The target is the plasmid stabilization system protein ParE from Bacillota.

Target sequence: MSNSYKIVYYPVATEDIIGILDYISIDDPPVAYKLIDKINVSISSLALFLYKGTIPRDFYLNSKGYRMLIIDSYIVFYLVNDSSRIIEIMRVVSSRQNYKTFL

Starting nanobody, numbered sequentially along its chain: EVQLLESGGGEVQPGGSLRLSCAASGFTFSNSIMHWYRQAPGKQREWVSTILARRGTDYAESVKGRFTISRDNAKNTLYLQMSSLRAEDTAVYYCARSDVLNLDEKVWGQGTLVTVKP

Predicted structure:
């Protein structure tokens, strides 16, 4: 059994994922389903590979400890909380958005 | 506790119509991906239709054009409108829920029997 880090989604991150699903599914529901599955699998891997995501170049985001897991054109922003042994999934956004307004 | 309760099954003649309902409780229905599956006697359970959290729908080829999945988020209810029913549509129909965050884990209802009689 690996270490006991748990993945916790902020409610807004869940809404982000639902929004992505809805947006893509207008034209192609199977593609939307496959992308969400890919995002979920990638997020679940963080329980074993806590620091797999890259460090943002933005000073403010870096200073808050954010990491970015990039899946296709989407970015998962997360924090590793060592004291509680959780990974907090904060947002899932398109790489083309001005995501600083959301964080 | 997550609960799914199907209703609306029954006997119908070929070419007939039925509307199935699935009452949901114990989770945030509007954030869930909902499915219909069916299992004919002696066969494996097969996917029938999926409705995504808000609007996207998809159907098995065998039911396209005859079945319509829908949801009423205000009533926490999933529907399957079945028309042009055929003998091969005879099965126990199951409602299922997937969490958008964990698509592989499904919660299942008890099922409702649909019988298409000659």
């Amino acid at each position: 059994m690996s270490n006991s880090y748990k993945i916790v989604y902020y409610p807004v991150a869940t809404e982000d994922i639902i929004g992505i699903l809805d947006y893509i599914s207008i034209d192609d529901p199977p593609v939307a389903y496959k992308l969400i599955d890919k995002i979920n699998v990638s997020i679940s891997s963080l329980a074993l590979f806590l620091y797999k995501g890259t460090i943002p170049r933005d000073f403010y985001l870096n200073s808050k400890g954010y990491r970015m897991l990039i899946i296709d054109s989407y970015i998962v922003f997360y924090l590793v909380n060592d004291s509680s042994r959780i990974i907090e999934i904060m947002r899932v956004v398109s790489s083309r958005q001005n995501y600083k307004t959301f964080l | 506790e997550v609960q799914l309760l199907e209703s609306g099954g029954g006997e119908v003649q070929p070419g007939g119509s039925l509307r199935l309902s699935c009452a949901a409780s114990g989770f945030t229905f509007s954030n869930s991906i909902m499915h219909w599956y069916r299992q004919a006697p002696g066969k494996q359970r097969e996917w029938v239709s999926t409705i995504l959290a808000r609007r996207g729908t998809d159907y098995a080829e065998s039911v396209k054009g005859r079945f319509t999945i829908s949801r009423d988020n205000a009533k926490n209810t999933l529907y399957l409108q079945m028309s042009s029913l055929r003998a091969e549509d005879t099965a126990v129909y199951y409602c299922a829920r997937s969490d958008v965050l964990n698509l592989d884990e499904k919660v299942w209802g008890q099922g409702t029997l649909v019988t298409v009689k000659p």

Every structure and change in binding described here is a computer prediction, not a measurement.

## N102G and L103P

What happens when the binder takes N102G and L103P together in CDR3? N102 only grazes target N40, while L103 lies against target Y33, I36 and D37.

The pair is predicted to weaken binding, so the starting design remains the incumbent, the best so far. The candidate has no reliable placement on ParE. Glycine loosens a backbone and proline constrains it, so either could disturb the loop.

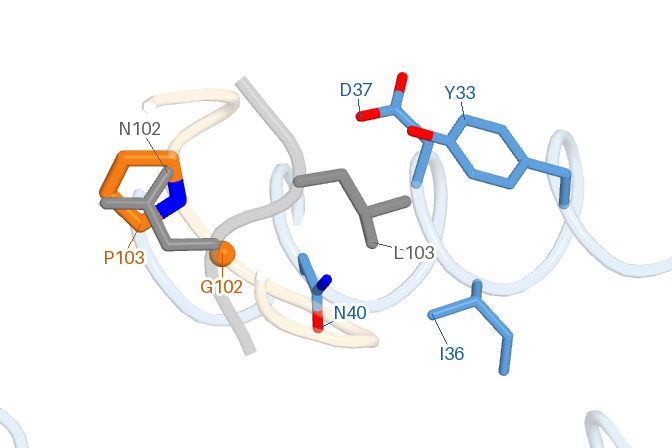
N102G and L103P are overlaid on the earlier design's pose near target Y33, I36, D37 and N40, with old side chains gray, new ones orange and target residues blue. Here and below, any dashes link polar atoms that lie close in one sampled model; the discussion ignores those that don't recur across predictions.

## I33T and R54N

How does the binder fare with I33T in CDR1 and R54N in CDR2? I33 touches target L21 and Y33. R54 forms salt bridges with target E15 and D22, rests against I18 and D22, and makes a backbone hydrogen bond to D22.

This candidate comes out behind in the prediction, and its contacts are uncertain. It gives up both hydrophobic surface and a positive charge, and either could be responsible.

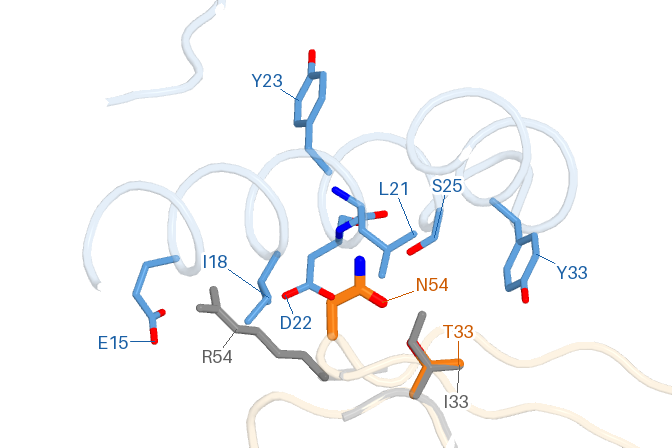
I33T and R54N are overlaid on the earlier design's pose beside target E15, I18, L21, D22 and Y33.

## S98I

What does S98I do in CDR3, where the binder's serine just brushes target Y33?

It is predicted to be harmful. No dependable bound arrangement emerges, but isoleucine may be too bulky for this spot near the base of the loop, or the serine hydroxyl may be missed.

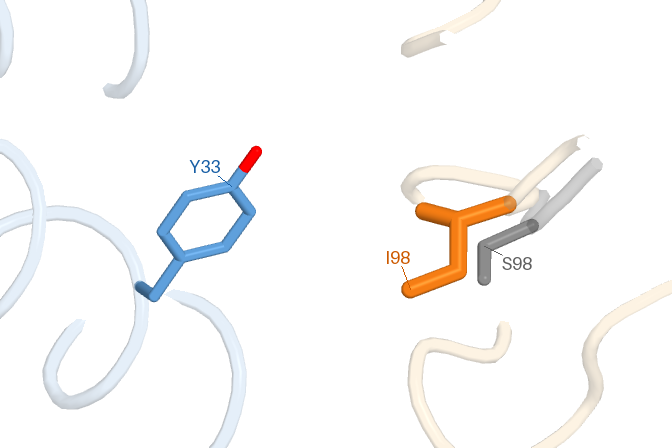
S98I is shown beside target Y33.

## T57K and L103P

What if T57K in CDR2 accompanies L103P in CDR3? Binder T57 scarcely reaches target P29, whereas L103 sits against target Y33, I36 and D37.

The result is a predicted loss, with no trustworthy picture of the complex. Removing a well-packed leucine seems the likelier cause, although this candidate cannot separate that from the added lysine.

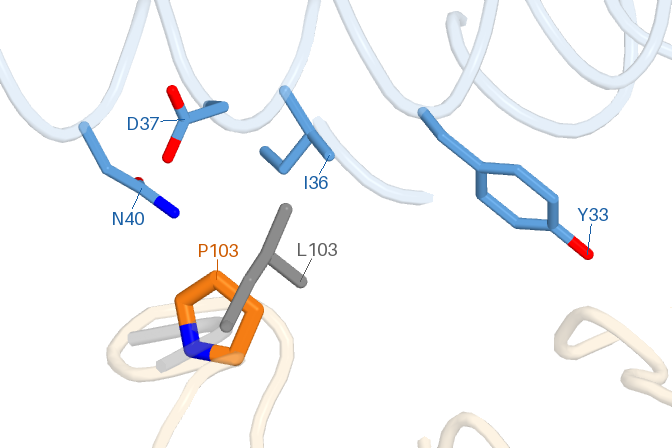
L103P appears with target Y33, I36, D37 and N40.

## L52H

How does L52H affect the binder, given that this CDR2 leucine leans on target L21?

The mutation is predicted to weaken binding. Where the histidine would sit is unclear, but its flat, polar ring is probably a poorer partner for the target's nonpolar leucine.

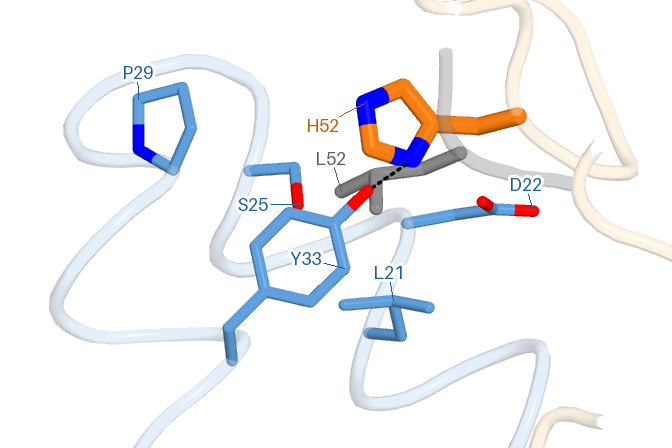
L52H is drawn among target L21, D22, S25, P29 and Y33.

## L103Y

What comes of L103Y, which puts an aromatic ring where the CDR3 leucine meets target Y33, I36 and D37?

Tyrosine comes out behind in the prediction, and the binder cannot be placed with confidence. The space along this target helix may suit a compact, branched side chain better than a long ring tipped with a hydroxyl.

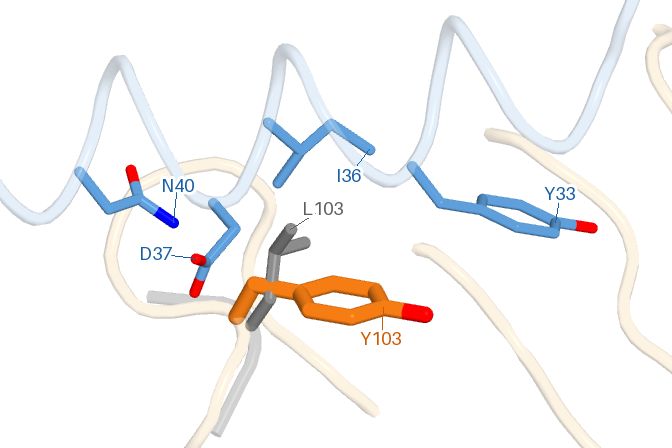
L103Y is shown against target Y33, I36, D37 and N40.

## L101S

What is the effect of L101S, which shortens the CDR3 side chain lying on target Y9 and T14?

It is predicted to be harmless but brings no clear gain, so the incumbent keeps its leucine. Serine still touches target Y9 and loses T14. Elsewhere, binder H35 gains contact with target Y33, binder D58 meets target P30, and binder R55 makes a backbone hydrogen bond to target S25. Binder L52 leaves target L21, and binder R54 loses its salt bridge to target D22. These shifts may roughly cancel.

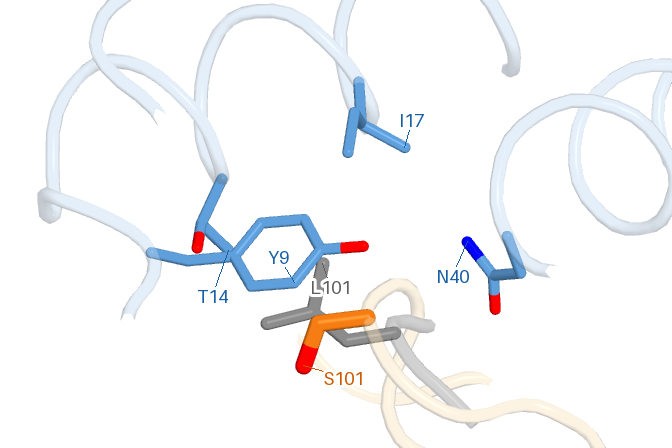
L101S appears near target Y9, T14, I17 and N40.

## V100S

How does V100S play out in CDR3? The binder's valine contacts target I18, and a backbone hydrogen bond links it to target N40.

A loss is predicted, and the candidate finds no convincing position on the target. Serine could in principle keep the backbone bond, so the likelier cost is nonpolar contact with I18.

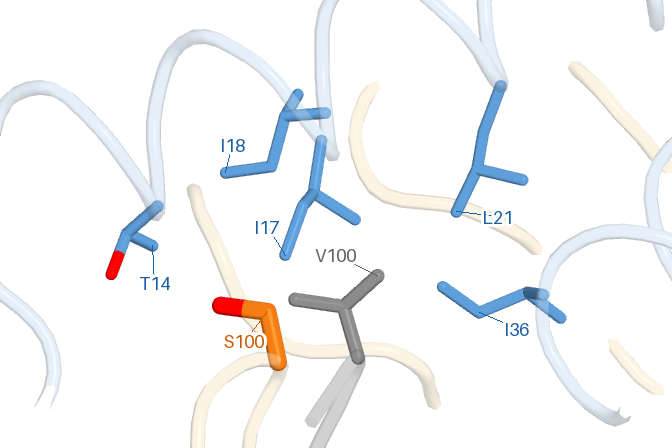
V100S is shown with target T14, I17, I18, L21 and I36.

## V100M

What about V100M, which puts a longer nonpolar side chain where the same valine meets target I18?

This too is predicted to weaken binding, leaving the new contacts unresolved. Taken with the serine result, it suggests that the site needs valine's compact shape as well as its hydrophobicity.

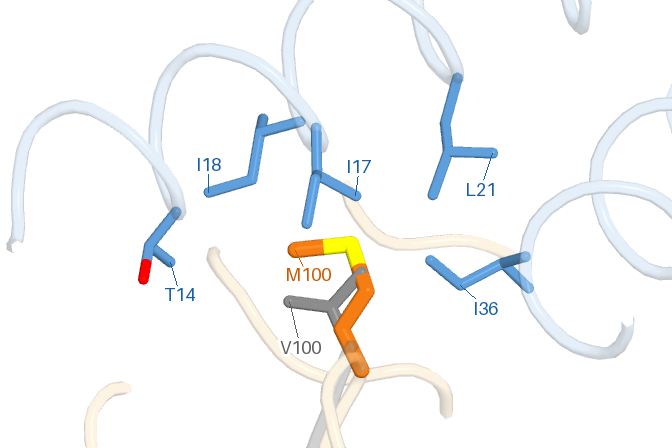
V100M is drawn amid target T14, I17, I18, L21 and I36.

## L103P

What does L103P do alone, replacing the binder leucine that rests on target Y33, I36 and D37?

It is predicted to be harmful, again without a reliable complex. This mutation could therefore account for both earlier losses that included it, though its partners are not thereby cleared. With tyrosine also behind, leucine's particular fit appears to matter.

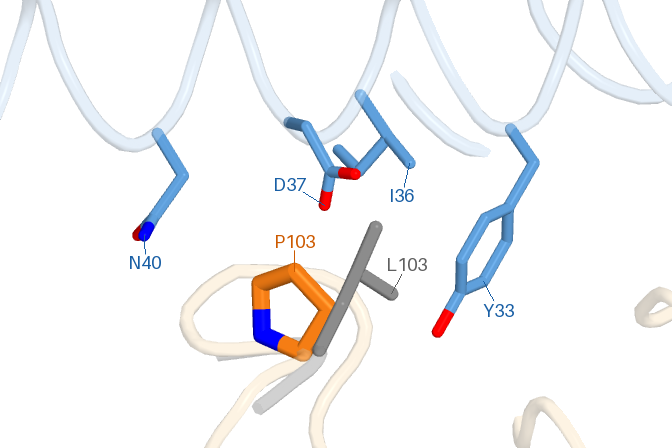
L103P is shown alone beside target Y33, I36, D37 and N40.

## R54S

How does the binder respond to R54S, at the CDR2 arginine that pairs with target E15 and D22 and lies across I18?

The candidate comes out behind in the prediction. Its placement is uncertain, but serine has neither the charge to complement those acids nor the length to cover I18, which plausibly explains the loss.

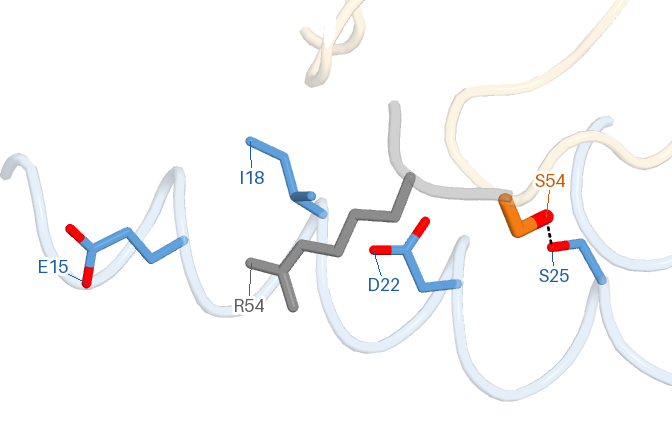
R54S appears with target E15, I18, D22 and S25.

## R55D

What follows from R55D, a charge reversal at a CDR2 residue with only glancing contact to target D22?

It is predicted to weaken binding, and the starting design is still the incumbent. No firm contacts can be assigned. Aspartate may be repelled by the acidic patch around D22, since charges act without touching.

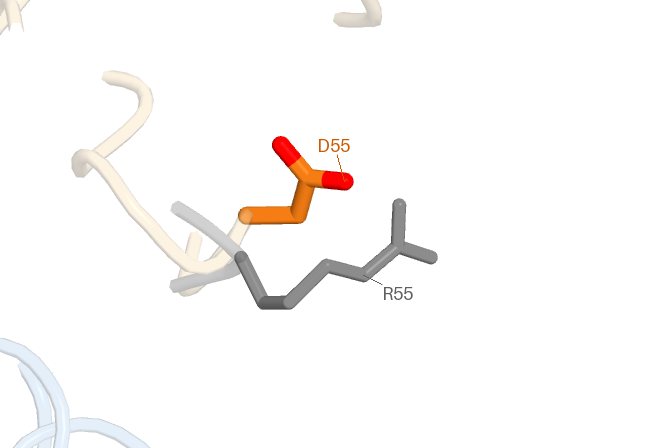
R55D is shown with no target residue close enough to draw.

## N31F and A53P

What do N31F in CDR1 and A53P in CDR2 do together? Binder N31 touches target I18, while A53 only skims target I18, L21 and D22.

The pair is predicted to strengthen binding, and this candidate becomes the incumbent. F31 spreads across target T14, E15 and I18, and P53 settles against I18. Binder L52 gains contact with target Y33 as binder I33 loses it, and binder R54 gives up its salt bridge to target E15. The ring may bury more of the helix while proline steadies CDR2, but neither mutation can be credited separately.

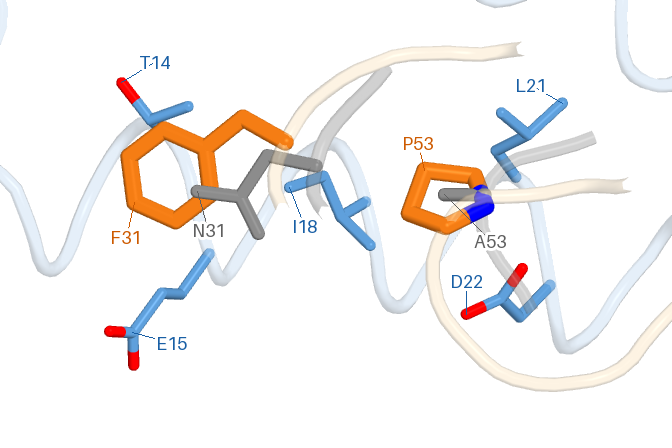
N31F and A53P are drawn with target T14, E15, I18, L21 and D22.

## F31D and L101F

How does the new incumbent fare with F31D and L101F? Its F31 covers target T14, E15 and I18. Its L101 touches target Y9 and T14 and has a backbone hydrogen bond to N40.

The predicted loss is large, and both mutations are dropped. Without a credible bound structure, the cause is a matter of inference: aspartate removes the ring and brings negative charge near target E15, while phenylalanine at 101 might crowd target Y9.

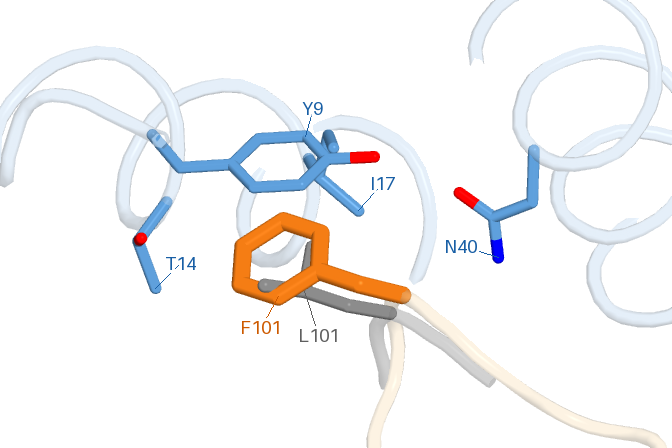
L101F is shown near target Y9, T14, I17 and N40.

## R54H

What does R54H change? In the incumbent, this arginine hydrogen bonds to the backbone of target E15, lies against I18 and D22, and forms a salt bridge with D22.

Histidine comes out behind in the prediction, so arginine stays. H54 touches target D22 and hydrogen bonds to it, including through the backbone, but the salt bridge and the contacts with E15 and I18 are gone. As with serine and asparagine, a shorter and largely neutral side chain seems unable to do all that arginine does.

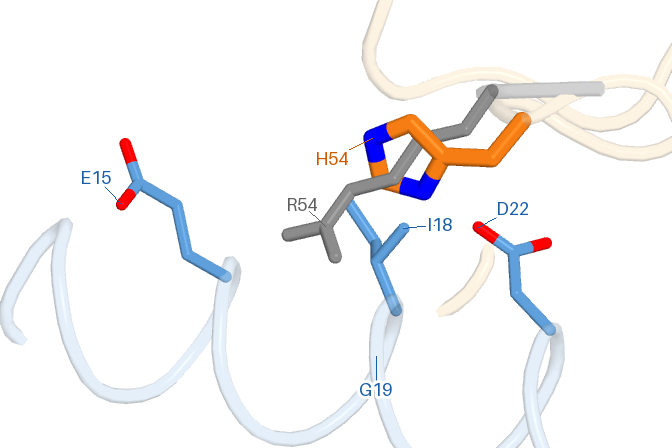
R54H appears beside target E15, I18, G19 and D22.

## D104R

What happens with D104R in CDR3, where the binder's aspartate sits close to the similarly charged target D37?

The mutation brings a predicted gain and joins N31F and A53P in the incumbent. R104 lies against target D37 and forms a salt bridge with it. Turning repulsion into attraction probably outweighs the contacts that binder L52 loses with target L21 and Y33.

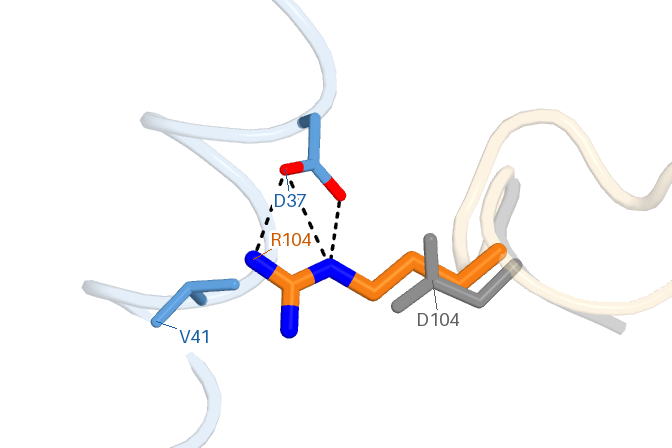
D104R is drawn with target D37 and V41.

## S98T

What is the effect of S98T, at a CDR3 serine that now has no consistent contact with ParE?

It is predicted to be helpful and is carried into the incumbent. Threonine makes no lasting target contact either, so its own contacts do not explain the gain, although binder I33 again meets target Y33. Keeping the hydroxyl and adding just a methyl group may support the loop in a way that isoleucine, tried in the starting design, does not.

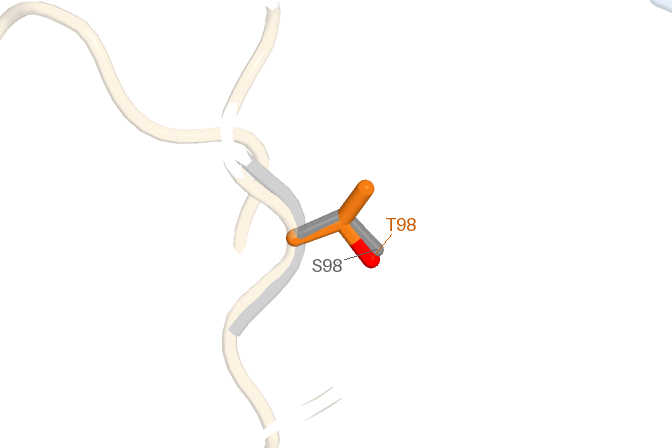
S98T is shown without target residues, as none is near enough to draw.

## T57A

How does T57A turn out, trimming a CDR2 threonine that makes no regular contact with the target?

Predicted binding is essentially unchanged, and the incumbent keeps threonine. Alanine also stays clear of ParE, which suggests that this side chain contributes little to the interface.

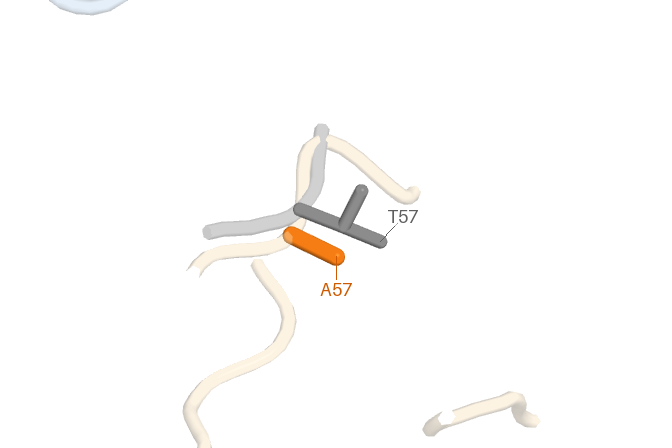
T57A appears with no target residue within drawing range.

## What ParE wants from a binder

The best design carries N31F, A53P, S98T and D104R. It comes out far ahead of the start in the prediction, with a confidently modelled interface.

Its sequence is: EVQLLESGGGEVQPGGSLRLSCAASGFTFSFSIMHWYRQAPGKQREWVSTILPRRGTDYAESVKGRFTISRDNAKNTLYLQMSSLRAEDTAVYYCARTDVLNLREKVWGQGTLVTVKP

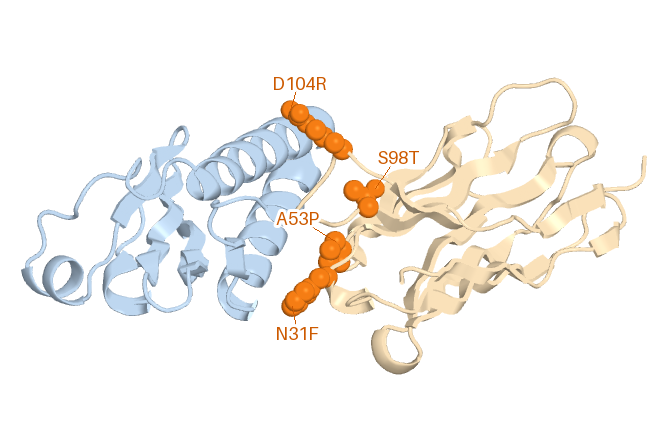
The whole final complex shows the target in pale blue and the binder in pale orange, with the side chains changed by N31F, A53P, S98T and D104R as orange spheres.

The predictions favor nonpolar cover for the target's helical face, with positive charge beside its acids. Target I18 is the hub, contacted by binder F31, P53, R54 and V100. Phenylalanine at 31 and proline at 53 are supported as a pair, while position 100 prefers compact valine. Binder I33 touches target L21 and Y33, and leucine at 103 fits against target Y33, I36 and D37. Binder V100 and L101 add backbone hydrogen bonds to target N40.

Arginine is favored at binder position 54, where it reaches target E15 and D22, and at 104, where it pairs with target D37. Just off the interface, position 98 does best with threonine. Positions 57 and 101 look more forgiving, accepting alanine and serine respectively.

The predictions argue against acidic residues at binder positions 55 and 104, and probably at 31. They also disfavor shorter replacements for R54, histidine at 52, isoleucine at 98, serine or methionine at 100, and proline or tyrosine at 103.